The target is a Rieske domain-containing protein from Pseudomonadota, and the sequence shown may be just one domain of it. The binder was a nanobody (VHH), with residues numbered sequentially along the chain rather than by an antibody scheme.

Target sequence: MPFLRLDKLINLYDGYRKTLKIDSFEVLLMQEDGEVFVVQSRCPHREYPLERGVISNGVITCPWHNMAFDLKTGNHRGGVCDRLRIYEPVFQDNLVGIVVET

Starting design: QVQLVESGGGLVQAGGSLRLSCAASGRTISNSTFAWFRQAPGKEREFVAAVLGTTIPGYADSVKGRFTISRDNAKNTVFLQMNSLKPEDTAVYYCAANVEDDNDGDGDPEIYWGQGTQVTVSS

This is the structural model for those sequences.
């Protein structure tokens, strides 16, 4: 199964945010409150960069229209917007990445 | 500034166990990534294990199943439990941590290294 490498484990810290482009695949790698998240890089609402979003209590809020998404499920808190795509982080050797199935 | 101090190294016979400690001082480092590296004479420093946040370990293939990394945030300390030691595990073991620089508002993280602790495994 293809393992897409995102970054080295030692580079991660609380507050880490990095938009990573691998071929045509773009994701946002984040760490907050000791947890690592990998999500689509742009808000499903109007494609505003989520790198500028605010994370609190397992929710990322896009600052443009305050669209809020649950980081475990991807669900919009209001229920009217498309789901935020969530990728399961995988930790292998000294790397964090994701496993993509084609 | 952050200081990392390794301890727990020593001489042990093959098949034995050691527990390394890495104590961080200077400030509390919660949720930072801690890692262990090792360097044998004449070789490049190699990755051994890391712990991200509170619970997520990563291991080099050569140590999987024998070494366990853990962390105690209350003590600001990371541990490496080394079991079933082999002569090839002989090296200086270094602790490293990625710590955000919070004093100047610079925002850039820095990787801090300890002085190292010697582990020698005899046959």

Every structure and binding outcome described here comes from prediction, and nothing was measured. The starting design had no reliable placement on the target, so none of its residues could be assigned a partner there.

## Candidate 1: Asp108Thr

The swap Asp108Thr, in the binder's CDR3, was predicted to be neutral. It removed a negative charge from a very acidic loop, but the nanobody lacked a settled pose with either residue. The starting design remained the best design so far.

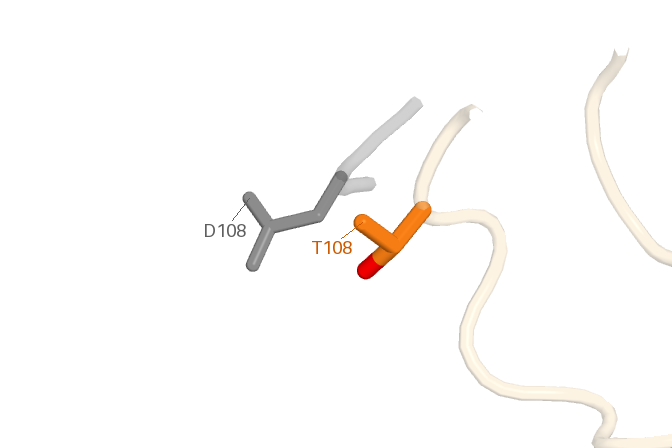
Asp108Thr, with no target residue near enough to draw; close-ups show the old side chain in gray, the new one in orange and target residues in blue. Each close-up shows one of several predicted models, with close polar atoms joined by dashes; some don't hold up in repeat predictions, and the text doesn't count them.

## Candidate 2: Ala35Glu

With Ala35Glu in CDR1, the nanobody underperformed the starting design in silico. A small methyl group gave way to a longer, charged side chain, which is generally harder to accommodate. Neither version docked convincingly, so no contact could explain the decline. Ala35 stayed.

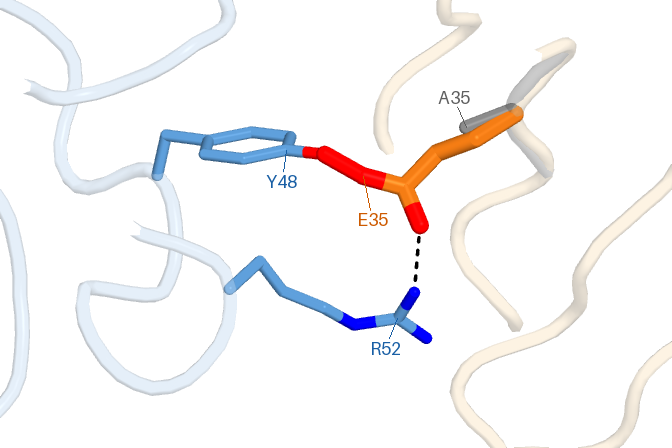
Ala35Glu with target Tyr48 and Arg52, the old binder laid onto the new pose.

## Candidate 3: Leu52Tyr and Ile111Val

This candidate combined Leu52Tyr in CDR2 with Ile111Val in CDR3, and the pair was predicted to be deleterious. One swap introduced an aromatic ring and the other shortened a hydrophobic side chain. The placement was uncertain both before and after, leaving no way to apportion the loss, and both swaps were dropped.

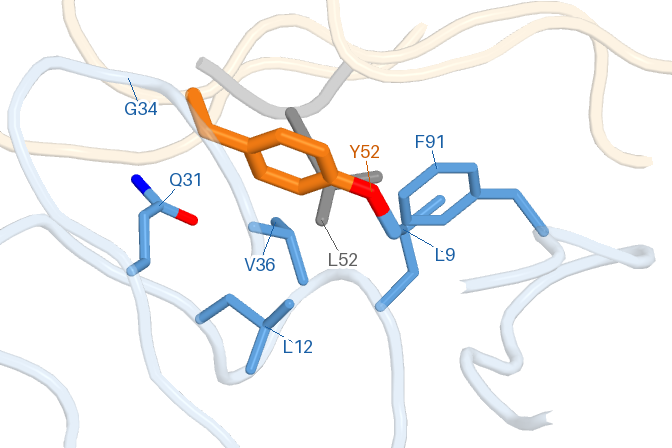
Leu52Tyr with target Leu9, Leu12, Gln31, Gly34, Val36 and Phe91.

## Candidate 4: Thr33Ile

Thr33Ile, in CDR1, outperformed the starting design in silico by a wide margin. The nanobody now took up a well-defined pose, with its Ile33 resting against Leu9 and Ile10 in a helix of the target.

Threonine and isoleucine both branch at the beta carbon, but isoleucine has an ethyl group in place of the hydroxyl. The likely benefit was a fully nonpolar surface to set against exposed aliphatic side chains, with no polar group to bury. This became the best design so far.

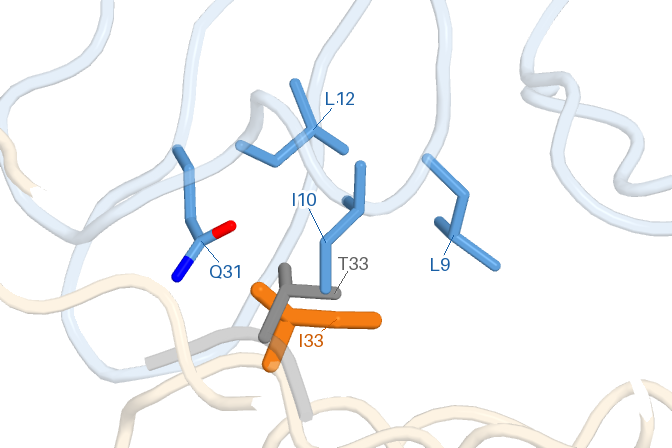
Thr33Ile with target Leu9, Ile10, Leu12 and Gln31.

## Candidate 5: Gly58Ser, Asp108Thr and Pro109Gly

Gly58Ser in CDR2, together with Asp108Thr and Pro109Gly in CDR3, was predicted to be strongly deleterious. The binder's Gly58 and Asp108 had made no lasting contact with the target, whereas Pro109 had leaned on target Tyr13. After the swaps, the nanobody could no longer be placed with confidence.

Exchanging glycine or proline alters how freely a backbone moves, so loop shape may have been involved. No single swap could be blamed, and the Thr33Ile design was retained.

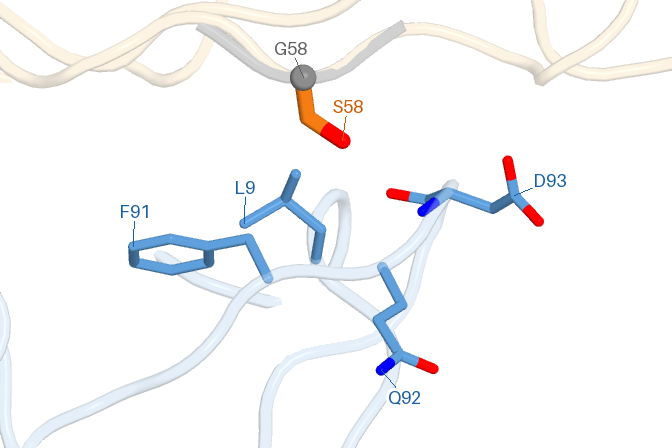
Gly58Ser with target Leu9, Phe91, Gln92 and Asp93, the variant laid onto the earlier design's pose.

## Candidate 6: Asn31His, Glu100Trp and Ile111Met

A candidate carrying Asn31His in CDR1 and Glu100Trp and Ile111Met in CDR3 underperformed badly in silico. The binder's Asn31 had hydrogen-bonded to target Asp14, bonded through the backbone with Gln31, and lain against Asp33 and Gly34. Its Glu100 had only grazed target Asp14, and Ile111 had sat against target Ile10.

The variant had no dependable pose. New rings near the target's Asp14 loop may have crowded it, or flexible methionine may have fitted Ile10 less well, but these possibilities were not separated. None of the swaps was kept.

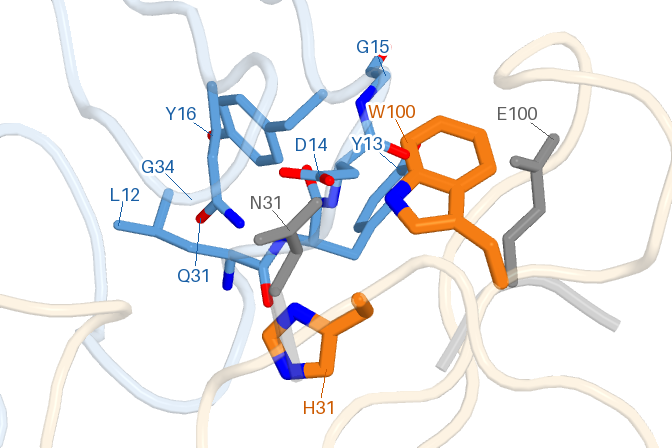
Asn31His and Glu100Trp with target Leu12, Tyr13, Asp14, Gly15, Tyr16, Gln31 and Gly34, the variant laid onto the earlier design's pose.

## Candidate 7: Asn31Arg, Thr55Gly and Glu100Lys

Asn31Arg, Thr55Gly and Glu100Lys, one in each CDR, were together predicted to be neutral. The binder's Arg31 kept the backbone bond with target Gln31 and lay against Asp14 and Asp33, but lacked asparagine's hydrogen bond to Asp14. Gly55 gave up a faint touch on target Phe91, and Lys100 settled against target Tyr13.

The hydrophobic contacts shifted too: binder Ile33 traded target Ile10 for Leu12, while Ala50 and Leu52 reached target Leu9. Added positive charge might seem suited to this acidic surface, yet gains and losses apparently balanced. The best design so far was unchanged.

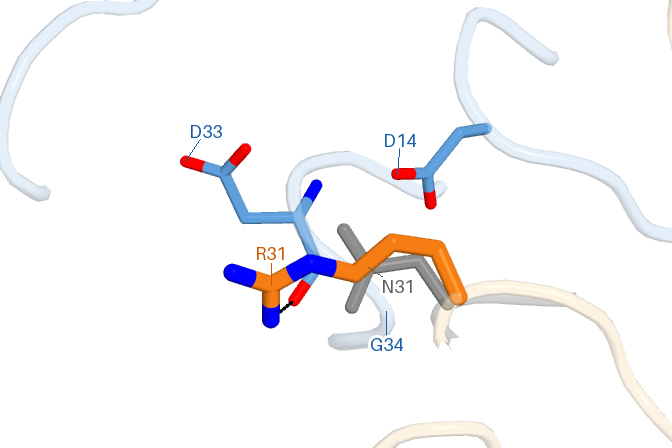
Asn31Arg with target Asp14, Asp33 and Gly34.

## Candidate 8: Asn31Gln and Pro109Asn

Pairing Asn31Gln with Pro109Asn produced a candidate that fell far behind in silico. Glutamine carried the amide that had bonded to target Asp14 one carbon farther out, and asparagine replaced the proline ring that had rested on target Tyr13. Either change could have unsettled the interface, and the pose became uncertain. Both were discarded.

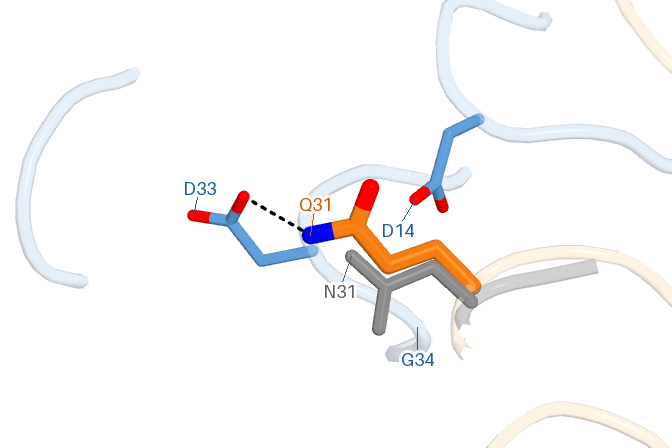
Asn31Gln with target Asp14, Asp33 and Gly34.

## Candidate 9: Ser32Asn, Gly58Ser and Gly107Arg

The combination of Ser32Asn in CDR1, Gly58Ser in CDR2 and Gly107Arg in CDR3 was predicted to be beneficial. Binder positions 32 and 107 had no stable target contact before or after. Ser58, unlike the glycine it replaced, lay against target Phe91 and hydrogen-bonded to the backbone of Asp93. Elsewhere, binder Asn98 gained a hydrogen bond to the backbone of target Leu12.

A small hydroxyl side chain suits a spot where an aromatic ring adjoins exposed backbone. That made Ser58 a plausible contributor, although it was never tested alone. All three swaps were carried forward.

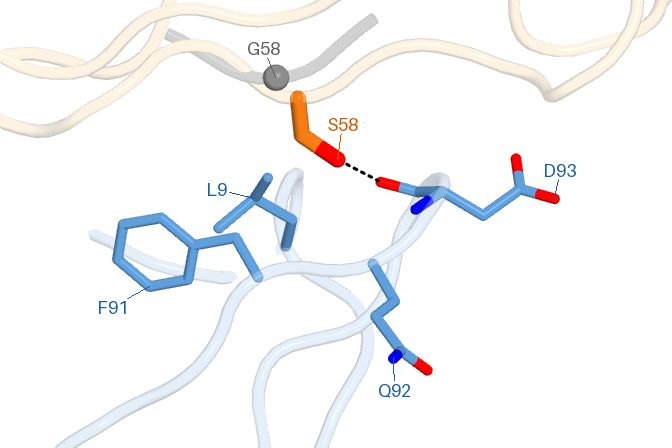
Gly58Ser with target Leu9, Phe91, Gln92 and Asp93.

## Candidate 10: Pro109Gly

Made alone, Pro109Gly outperformed the best design so far in silico. Glycine merely brushed target Tyr13, where proline had packed, and binder Asn98 lost its bond to the Leu12 backbone. In exchange, binder Arg107 formed a salt bridge with target Glu32 and a hydrogen bond to the backbone of Asp14.

A more flexible CDR3 probably let the arginine reach those partners. The same swap had been part of the unsuccessful fifth candidate, which lacked Arg107, so its value may depend on its neighbors. Gly109 was kept.

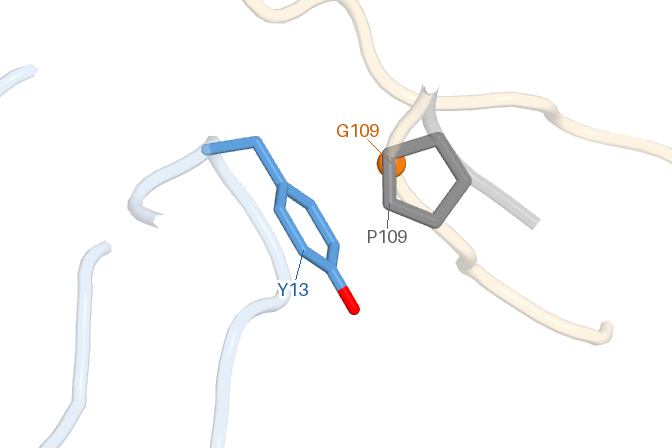
Pro109Gly with target Tyr13.

## Candidate 11: Asn31Arg and Ile111Thr

Asn31Arg with Ile111Thr was predicted to be highly deleterious. The binder's Arg31 kept the backbone bond with target Gln31 and added a salt bridge to Asp33, but Thr111 scarcely reached target Ile10. Binder Phe37 also lost Ile10, Asn98 moved from Leu12 to Ile10, and Ile33 picked up Leu12. Arg107 lost its bond to the target's Asp14 backbone.

Since Arg31 had been tolerated in the seventh candidate, suspicion fell on the smaller, more polar Thr111 and the thinner hydrophobic cover over Ile10. That remained an inference, and neither swap was adopted.

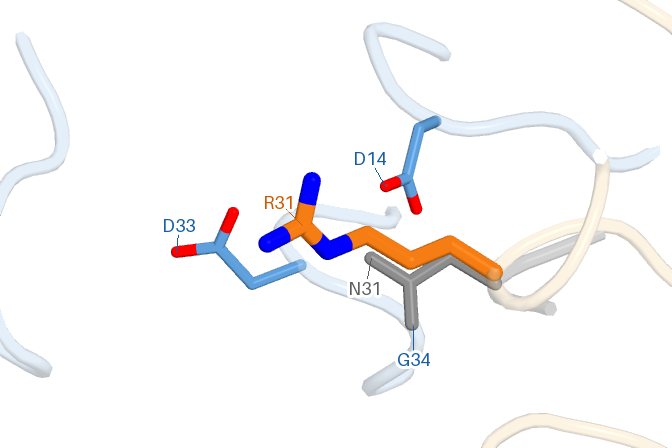
Asn31Arg with target Asp14, Asp33 and Gly34.

## Candidate 12: Thr28Ser and Pro57Thr

With Thr28Ser in CDR1 and Pro57Thr in CDR2, the nanobody outperformed the best design so far in silico. Position 28 made no persistent contact in either form, and Thr57 added only a glancing touch on target Phe91. The contacts did little to explain the gain, though removing proline may have eased the backbone beside binder Ser58. Both swaps went forward.

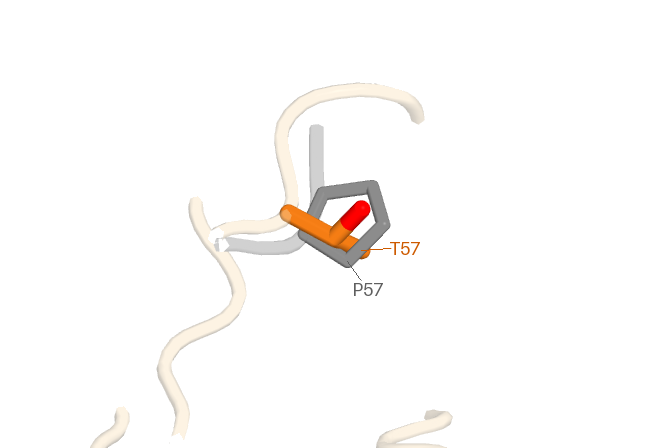
Pro57Thr, with no target residue close enough to be drawn.

## Candidate 13: Leu52Phe

Leu52Phe, in CDR2, was predicted to be deleterious. The binder's leucine had rested on target Gln31, while phenylalanine met Val36 and Phe91 instead. Those hydrophobic partners looked attractive, but the rigid ring may have fitted the space less well. Tyrosine here had also been part of an underperforming candidate, albeit one without a clear pose. Leu52 stayed.

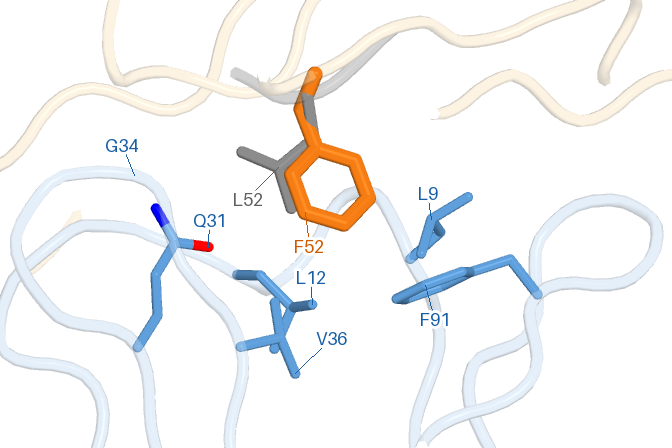
Leu52Phe with target Leu9, Leu12, Gln31, Gly34, Val36 and Phe91.

## Candidate 14: Asn98Val

The single CDR3 swap Asn98Val underperformed severely in silico. In the best design so far, Asn98 hydrogen-bonded to the backbone of target Ile10 and Asn11 and nestled against Leu12 and Tyr13. With valine, the predicted pose lost its definition.

An amide can satisfy the backbone groups left exposed at the end of a helix, which valine's side chain cannot do. Losing those bonds was the likeliest cause, and Asn98 was retained.

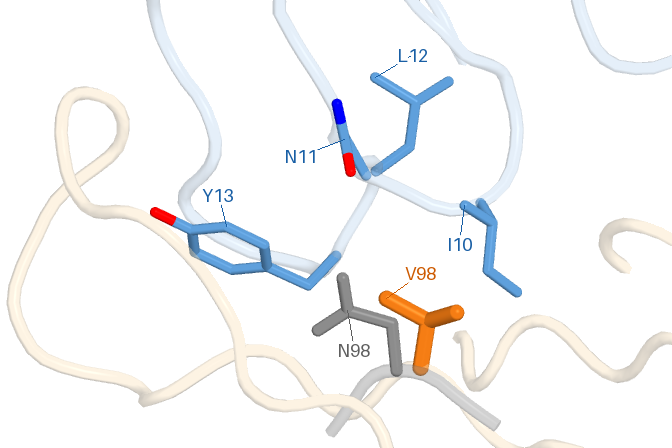
Asn98Val with target Ile10, Asn11, Leu12 and Tyr13, the variant laid onto the earlier design's pose.

## Candidate 15: Asn31Lys

Asn31Lys made no appreciable difference in silico. The binder's lysine stayed against target Asp33 and Gly34 and formed a salt bridge with Asp33, while the hydrogen bonds with target Asp14 and Gln31 disappeared. One polar arrangement seemed to substitute for another, and the swap was not taken up.

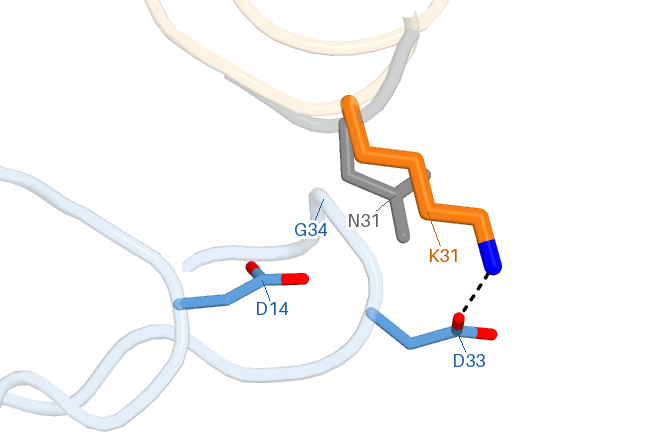
Asn31Lys with target Asp14, Asp33 and Gly34.

## Candidate 16: Asp108Gln

The prediction for Asp108Gln was neutral. Both side chains only skimmed target Tyr13, and neighboring binder Arg107 lost its packing on target Gly15 at no evident cost. The charge at this peripheral position appeared to matter little, so Asp108 remained.

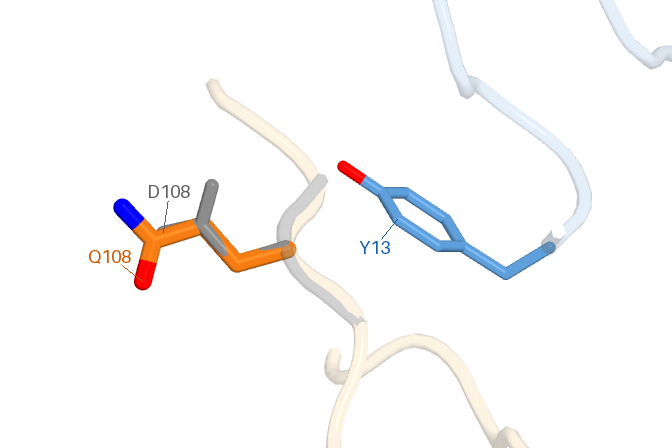
Asp108Gln with target Tyr13.

## Candidate 17: Asn31Ser

Asn31Ser performed on a par with the best design so far in silico. Serine preserved the hydrogen bond to target Asp14 and the packing on Asp33, but not the contacts with target Gln31 and Gly34. As with lysine, part of asparagine's network apparently sufficed. Asn31 was left in place.

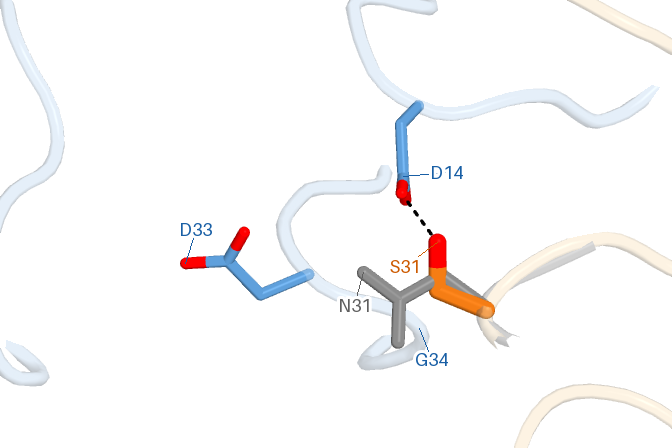
Asn31Ser with target Asp14, Asp33 and Gly34.

## Candidate 18: Tyr59Leu

Tyr59Leu, in CDR2, was predicted to be neutral. Tyrosine and leucine each made only marginal contact with target Asp93, suggesting that the ring and its hydroxyl contributed little. The swap was not carried forward.

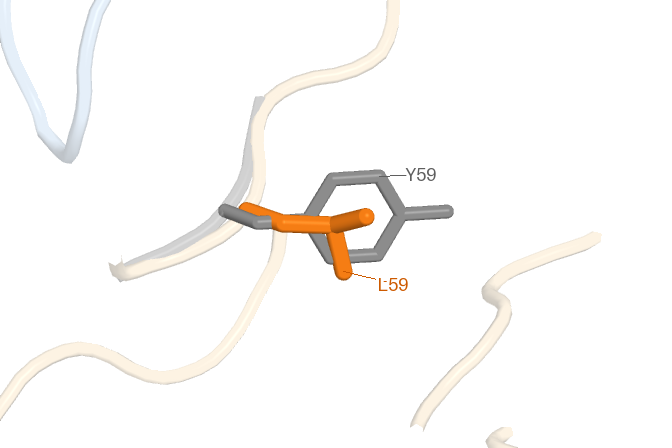
Tyr59Leu, with no target residue within drawing range.

## The final design

The best design overall was the twelfth candidate, which carried Thr28Ser, Ser32Asn, Thr33Ile, Pro57Thr, Gly58Ser, Gly107Arg and Pro109Gly. It far outperformed the start in silico, and its interface was predicted with confidence.

Final sequence: QVQLVESGGGLVQAGGSLRLSCAASGRSISNNIFAWFRQAPGKEREFVAAVLGTTITSYADSVKGRFTISRDNAKNTVFLQMNSLKPEDTAVYYCAANVEDDNDGDRDGEIYWGQGTQVTVSS

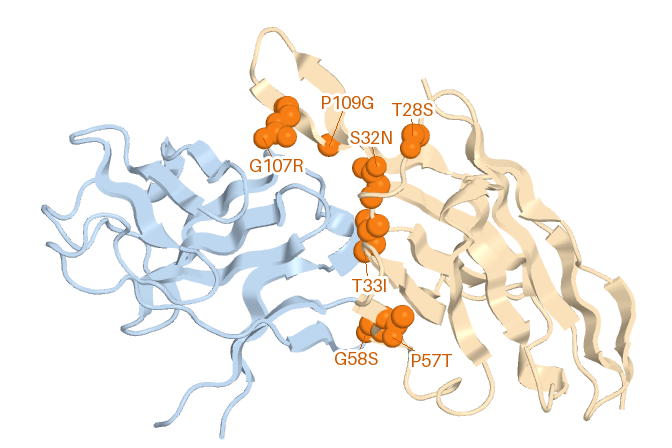
The whole final complex, with the target in pale blue, the binder in pale orange and the side chains that differ from the start as orange spheres.

## What this target wants from a binder

The predictions favored hydrophobic cover for the target's helical Leu9 and Ile10, supplied by binder Ile33, Phe37 and Ile111. Next to that patch they favored an amide at binder position 98, bonding to the backbone of target Ile10 and Asn11. Positions 33 and 98 had the strongest evidence, each from a single swap with a large effect.

Around this core, the favored design placed Arg107 against target Glu32, with a flexible Gly109 nearby. Binder Ile56 and Ser58 met target Phe91, Ser58 also bonded to the Asp93 backbone, and framework Phe47 lay on target Asp93 and Asn94. Binder position 31 accepted asparagine, serine or lysine, each able to pair with a nearby target aspartate, while positions 59 and 108 tolerated the swaps tried.

The predictions argued against valine at binder position 98 and an aromatic ring in place of Leu52. Replacing Ile111 also looked risky, although it was only ever changed alongside other residues. Binder Asp61 and Glu100 remained near the like charges of target Asp93 and Asp14, but neither was tested alone, and new salt bridges did not guarantee a predicted gain. The models favored preserving the hydrophobic patch and its adjoining backbone hydrogen bonds before adding charge around them.